Biochemist: Which surface of the target does the binder cover? The target is the folate pathway enzyme 2-amino-4-hydroxy-6-hydroxymethyldihydropteridine pyrophosphokinase from Blochmannia, and the binder is an 88-residue minibinder.

Target sequence: MERVWVSIGSNLLNPKQQADRAIWSLSKLPMTRLIDFSSYYRSLPLGDKNQPDFLNAIIILDTNLSPKGLLSHMQYIERKQGRARRSRDSLIWQPRTLDLDILLFGKYFTYSTELTIPHHGLLNREFVLYPLMALDNNFIFPNGSVITDIVKTVPKNDLDFWQE

Starting binder: GPELFMRLAEKGKAVEFLDELYKAINEEYGGKPFDAEKYKKVIRNVFYKLYEKYLGDVTDEEYEDFIDDYLKDFTEEDLKQMYEFNKQ

Predicted complex (target, then binder):
């Protein structure tokens, strides 16, 4: 089994409900065990500031799935939740409102357009670093950096706990 | 959906619940030859017992909605993989 850290993000269609469903769906994946998950955080959107704030969380799993197998399951969860409503009249699928990303997969390194592990945002996003530190304040990144040092290098950007 | 599970999570009991669930399923059925319908029946009974233990105020409707949703997407092959994995 390998330990996996997955980031959860949502900024549409009731983000708390989307995150709750995602945690449940990830917890029941085949060959997988739930280890822990973080509180929900509110964060500012990356890039385009004309969107709602994000809910962010991290979930920790142990899995016997391959990195590609886990990615496929996560993509299915994203599609299923992104289709919260279907209208026959419009023939338009609802926008996807859930982002699931593999941050780390055991000690694996892979680099492709489909899958990059460690995730490129692992060391420079407050909405990754603060939930991760809350889960394990002694965390050591693959490059040997300590989480309490790394979090000081990143602006907090008004990160706060999610409030309904 | 996830409502019963997230009530466990709010109590800080989600991981403990799942660990006890897998252990109880394996104690009840892990020594028996795989049968999908019997395995599903054990899963149903163990979930019911553990939700009652951990939450105490679950209605039959809430439970049936939860367990039907949990089981609906599992094929027989999925259940067999769960059975083999849970025995480890």
């Amino acid at each position: 089994m390998e330990r996996v850290w997955v980031s959860i993000g949502s900024n549409l269609l009731n983000p708390k409900q989307q995150a709750d469903r995602a945690i449940w769906s990830l917890s029941k994946l085949p060959m997988t065990r739930l280890i822990d998950f973080s509180s929900y955080y509110r964060s500012l959107p990356l890039g385009d500031k004309n969107q709602p704030d994000f809910l962010n969380a991290i979930i920790i799993l142990d899995t016997n799935l391959s990195p590609k197998g886990l990615l496929s399951h996560m993509q299915y969860i994203e599609r299923k939740q992104g289709r919260a409503r279907r209208s026959r009249d419009s023939l338009i699928w609802q926008p996807r409102t859930l982002d699931l990303d593999i941050l780390l997969f055991g000690k694996y390194f892979t680099y492709s357009t489909e899958l990059t592990i460690p995730h490129h945002g692992l060391l420079n996003r407050e909405f990754v670093l603060y939930p991760l530190m809350a889960l394990d304040n002694n965390f050591i990144f693959p490059n040997g950096s300590v989480i309490t040092d790394i979090v000081k290098t990143v602006p907090k950007n008004d990160l706060d706990f999610w409030q309904e | 959906g996830p409502e019963l599970f997230m009530r466990l999570a709010e109590k800080g009991k989600a991981v403990e619940f799942l660990d006890e669930l897998y252990k109880a399923i394996n104690e009840e059925y892990g020594g028996k030859p795989f049968d999908a319908e019997k395995y599903k029946k054990v899963i149903r009974n163990v979930f019911y017992k553990l939700y009652e233990k951990y939450l105490g105020d679950v209605t039959d409707e809430e439970y049936e909605d939860f367990i039907d949703d949990y089981l609906k997407d599992f094929t027989e092959e999925d259940l067999k993989q769960m059975y083999e994995f849970n025995k480890q």

Structural biologist: It covers a target helix carrying D20, R21, W24 and K28, the adjoining strand from T32 to F37, and nearby M1, M31 and K80. Every structure here is computed, and every verdict on binding comes from a prediction of the interface, not a measurement. Each mutant is compared with the template, meaning the best design so far.

Biochemist: Take P2D in the binder. Good idea or bad idea for predicted binding?

Structural biologist: Bad idea; predicted binding drops sharply. P2, in the binder's first helix, rests against the target's D20, R21 and W24. The mutant has no reliable pose, so its contacts are unknown. Plausibly, aspartate loses the nonpolar fit of the proline ring and brings a negative charge too near D20.

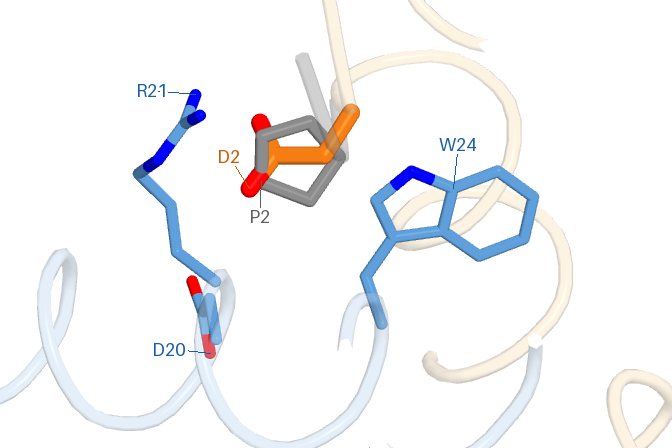
P2D beside target D20, R21 and W24, with the old side chain gray, the new one orange and target residues blue. Dashes in these pictures mark polar contacts in a single prediction; a bond that most other predictions lack is treated as absent in the text.

Biochemist: Is binding predicted to be lost with V15N?

Structural biologist: Yes, it declines steeply in the model. V15, in the binder's second helix, lies against target L34. Asparagine instead hydrogen bonds to the backbone of target I35 and touches D36, while new contacts appear elsewhere, including binder A14 against target F37. I infer that these cannot repay the loss of a hydrophobic pairing, since an amide must shed water to enter an interface.

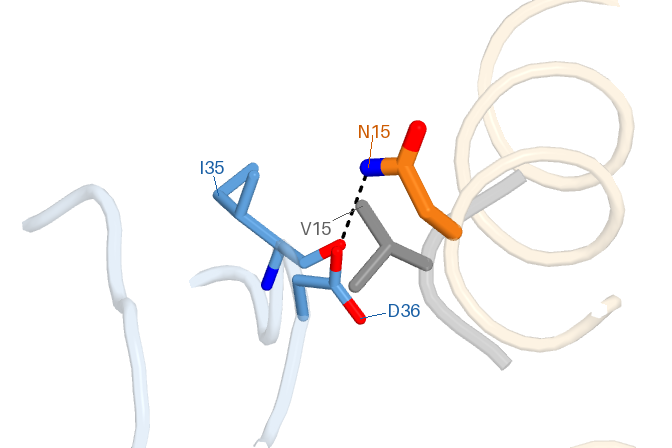
V15N with target I35 and D36, the old binder laid onto the new pose.

Biochemist: Is the D69S mutant expected to bind the target worse?

Structural biologist: Yes, the prediction is much worse. D69, in the binder's fourth helix, only grazes the target's W24 and K28, and serine makes no lasting contact. Such light contact hardly explains the drop, though losing a negative charge near K28 may contribute.

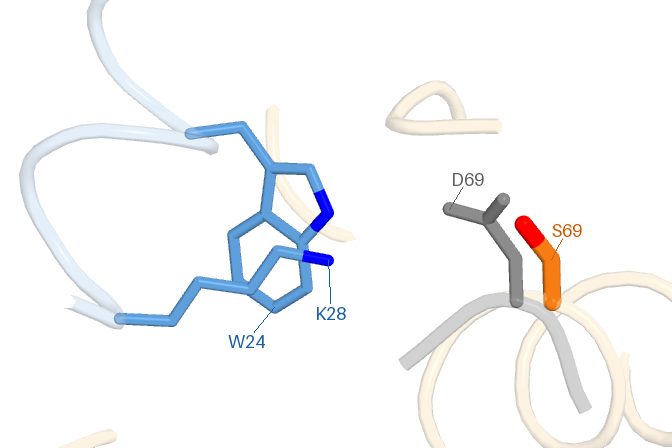
D69S with target W24 and K28.

Biochemist: Does F66L strengthen or weaken the modelled complex?

Structural biologist: It weakens it greatly in the prediction. F66, also in the fourth helix, leans on target W24, and with leucine the binder cannot be placed with confidence. Leucine is still hydrophobic, so the tryptophan may need the broad, flat face of an aromatic neighbor.

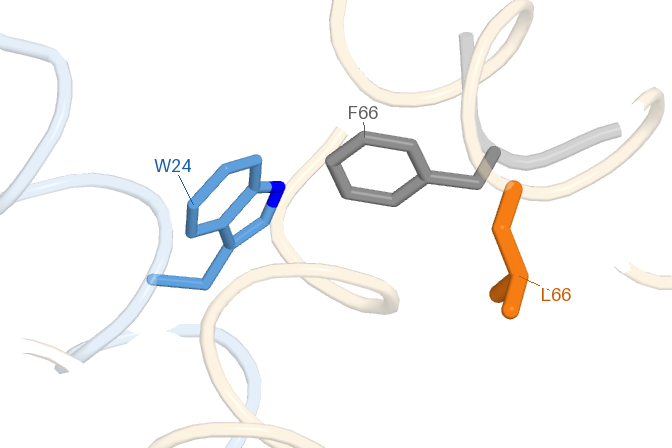
F66L with target W24, the mutant laid onto the earlier design's pose.

Biochemist: Should I expect F85L to leave binding intact, or change it?

Structural biologist: Expect a large change for the worse. From the fifth helix, binder F85 spans the target's M1, M31, T32 and R33. Leucine reaches only the methionines. Elsewhere, binder V15 gains contact with target I35, and binder P2 parts from target D20. The smaller side chain seems to cover this patch too thinly.

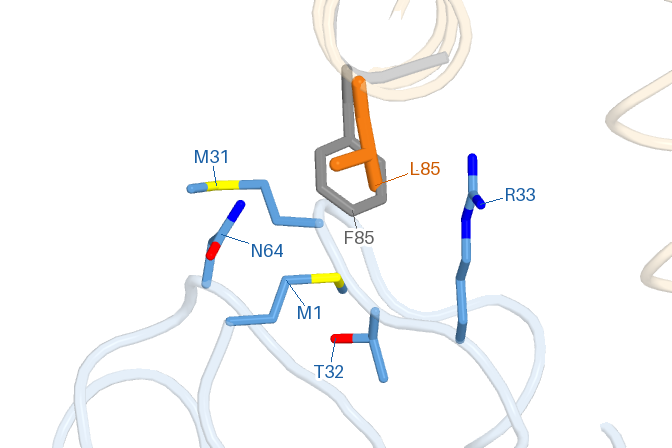
F85L with target M1, M31, T32, R33 and N64.

Biochemist: And Y22K, a good or bad idea by the predictions?

Structural biologist: Good idea; predicted affinity rises. Y22, in the second helix, lies against target R33, whereas lysine hydrogen bonds to the backbone of target T32. Binder D19 now forms a salt bridge with R33, binder F5 meets target S27, and binder D69 hydrogen bonds to target W24. Meanwhile R33 loses its contacts with binder F85 and N86. Removing the bulky ring may free that arginine to pair with an acid. Y22K is carried forward into the template.

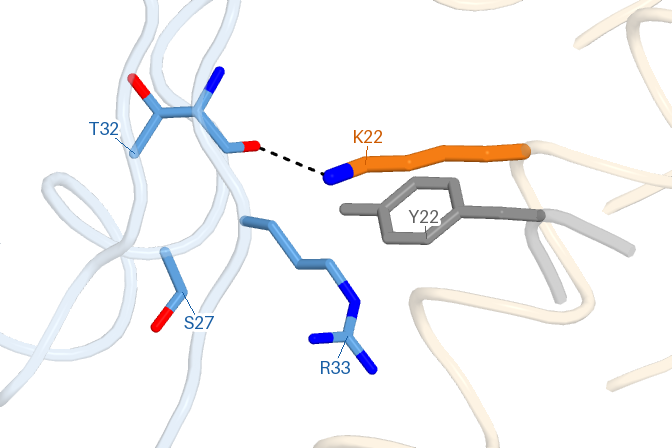
Y22K with target S27, T32 and R33.

Biochemist: Does the model lose binding with Y83H?

Structural biologist: Yes, predicted binding falls a long way. Neither residue at this fifth-helix position makes a lasting target contact. Yet binder F5 leaves target S27, and the hydrogen bonds from binder K22 to target T32 and binder D69 to target W24 vanish. The effect looks indirect; perhaps tyrosine supports the binder's own fold.

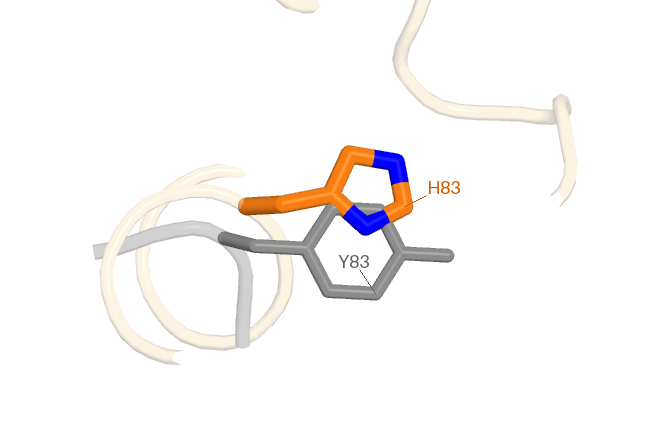
Y83H, with no target residue close enough to be drawn.

Biochemist: Is K72A expected to bind worse?

Structural biologist: No, about equally in the prediction. K72 sits in a binder loop, near the like charges of target R21 and K80, and its backbone hydrogen bonds to target K28. Alanine has no persistent contact. Relief of repulsion may offset the lost bond, or neither may matter much. The template keeps K72.

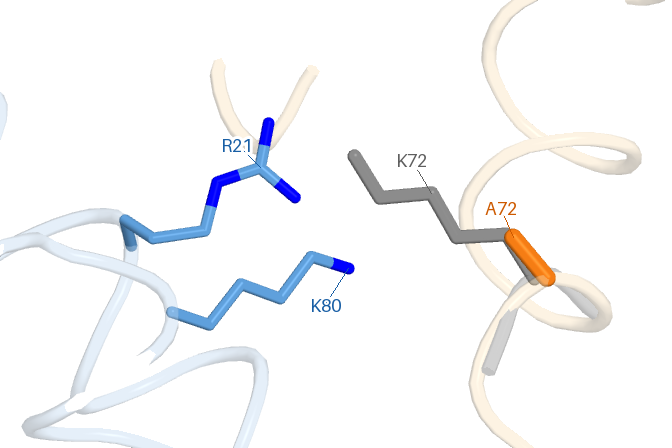
K72A with target R21 and K80.

Biochemist: Does Y70M make the predicted complex stronger or weaker?

Structural biologist: Much weaker, as modelled. Y70, in the fourth helix, nestles against target W24 and K28, with a backbone hydrogen bond to K28. Methionine touches both residues but loses the bond. A rigid ring probably holds this region in place better than a flexible chain does.

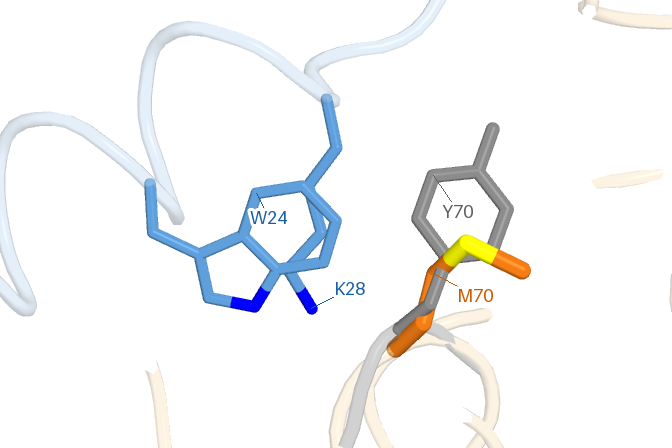
Y70M with target W24 and K28.

Biochemist: Should I expect F85N to preserve binding, or alter it?

Structural biologist: Expect it to alter binding, much for the worse. In this template, binder F85 contacts target M1 and M31. Asparagine keeps M31, gives up M1 and hydrogen bonds to target N64. As with leucine, coverage shrinks, and a polar bond apparently cannot replace the ring.

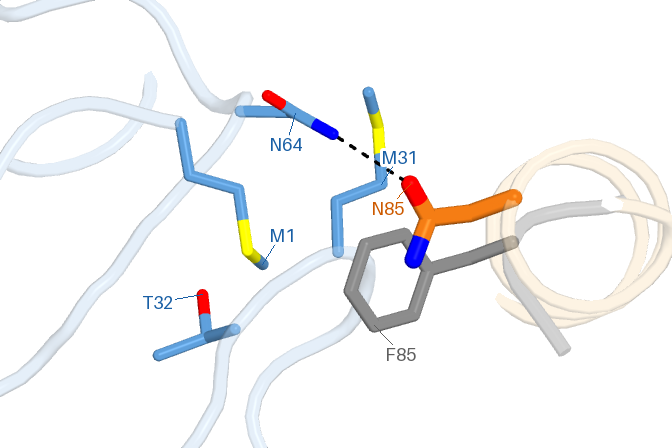
F85N with target M1, M31, T32 and N64.

Biochemist: M82W, then. Good or bad for computed binding?

Structural biologist: Bad; computed binding drops heavily. M82, in the fifth helix, sits against target P30. Tryptophan merely brushes target K28, L29 and P30, and the binder's F5, K22 and D69 lose the same contacts as with Y83H. The bulky ring may fit poorly and nudge the binder out of position.

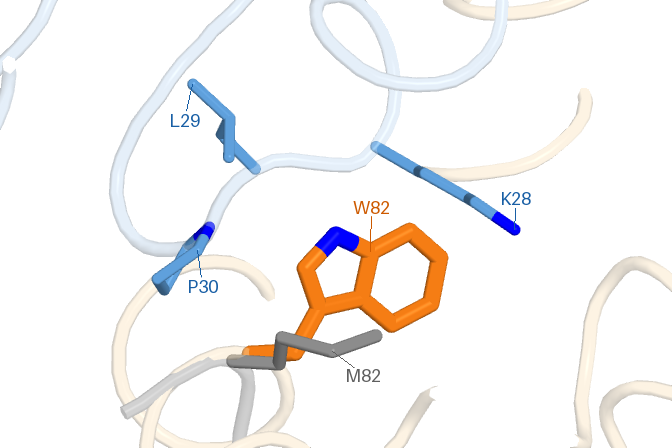
M82W with target K28, L29 and P30.

Biochemist: Is predicted binding lost with D73Q?

Structural biologist: Yes, it is predicted to decline severely. D73, in the binder loop, lies against target K80 and forms a salt bridge with it. The glutamine mutant yields no trustworthy pose. A neutral amide cannot supply the charge pairing, which suggests that this bridge helps anchor the loop.

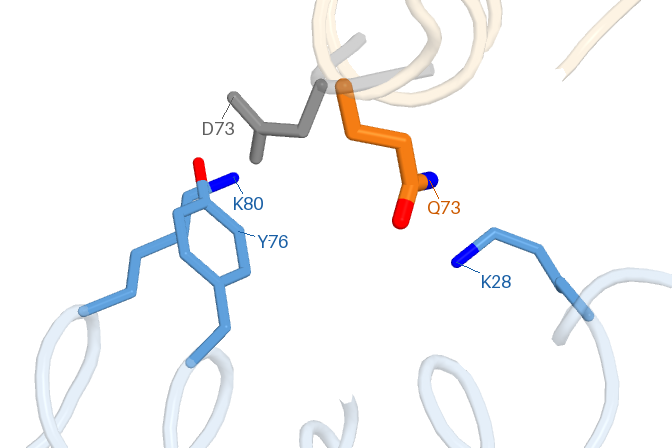
D73Q with target K28, Y76 and K80.

Biochemist: With K22 now in the template, is F85L expected to bind worse?

Structural biologist: Yes, far worse in this prediction too. Phenylalanine touches target M1 and M31, leucine only M31. Binder F5 also slips off target S27, and binder D69 loses its links to target R21 and W24. Leucine fares badly in both backgrounds, so hydrophobicity alone seems insufficient here.

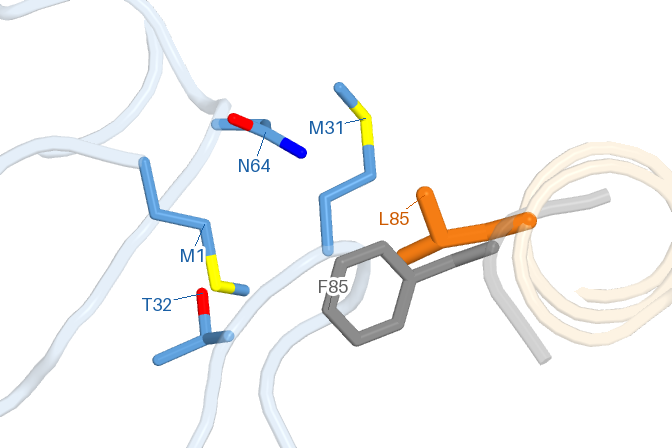
F85L in the K22 template, with target M1, M31, T32 and N64.

Biochemist: Does D69G strengthen or weaken the computed complex?

Structural biologist: It weakens it substantially in the model. Binder D69 now makes a salt bridge with target R21, a hydrogen bond to W24 and a backbone hydrogen bond to K28. Glycine keeps none of these. Binder F5 loses target S27, binder Y70 loses its bond to K28, and binder K72 moves away from R21. Glycine may loosen the helix, but serine also fared badly, so the missing carboxylate is the likelier shared cause.

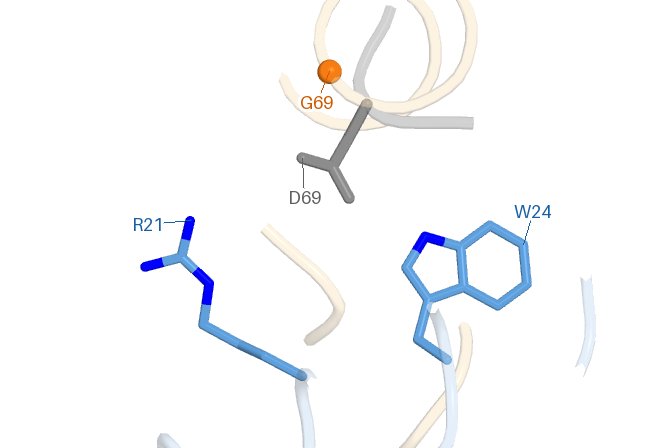
D69G with target R21 and W24.

Biochemist: Should I expect Y51R to leave binding as it is, or change it?

Structural biologist: Expect a change for the better. Position 51 is in the binder's third helix, and neither tyrosine nor arginine holds any contact with the target. The contacts therefore don't explain the predicted gain. Y51R joins the template.

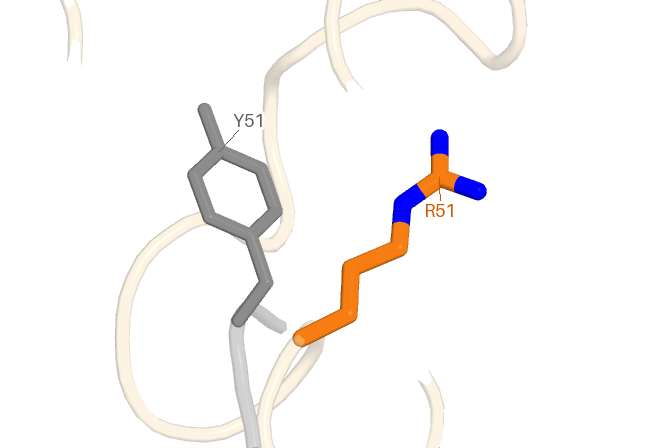
Y51R, with no target residue close enough to be drawn.

Biochemist: Which design comes out best overall?

Structural biologist: The one carrying Y22K and Y51R. Its interface is modelled with confidence, and it is predicted to bind far better than the starting design.

Final binder: GPELFMRLAEKGKAVEFLDELKKAINEEYGGKPFDAEKYKKVIRNVFYKLREKYLGDVTDEEYEDFIDDYLKDFTEEDLKQMYEFNKQ

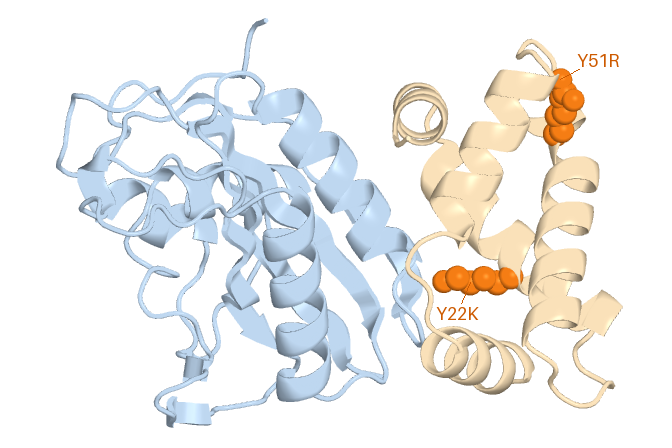
The whole final complex, with the target pale blue, the binder pale orange and the side chains changed by Y22K and Y51R as orange spheres.

Biochemist: So what does this target want from a binder?

Structural biologist: The predictions favor nonpolar cover for its exposed hydrophobic residues. Target W24 is central, surrounded by binder P2, F5, F66 and Y70, with aromatic rings preferred at 66 and 70. Target L34 suits a hydrophobic partner such as V15, target P30 suits the flexible M82, and target M1 and M31 suit the ring of F85.

Around these, they favor acids facing the target's basic residues: binder D69 for R21, D73 for K80 and D19 for R33, though D19 itself is untested. Lysine at binder position 22 supplies a bond to the target's backbone at T32. Away from the interface, they favor keeping Y83 and having arginine at 51, while K72 tolerates alanine.

The models argue against shrinking those aromatics, neutralizing D69 or D73, putting an acid at position 2 or a polar side chain at 15, and adding bulk at 82. A new hydrogen bond, as with V15N or F85N, is not predicted to make up for lost hydrophobic packing.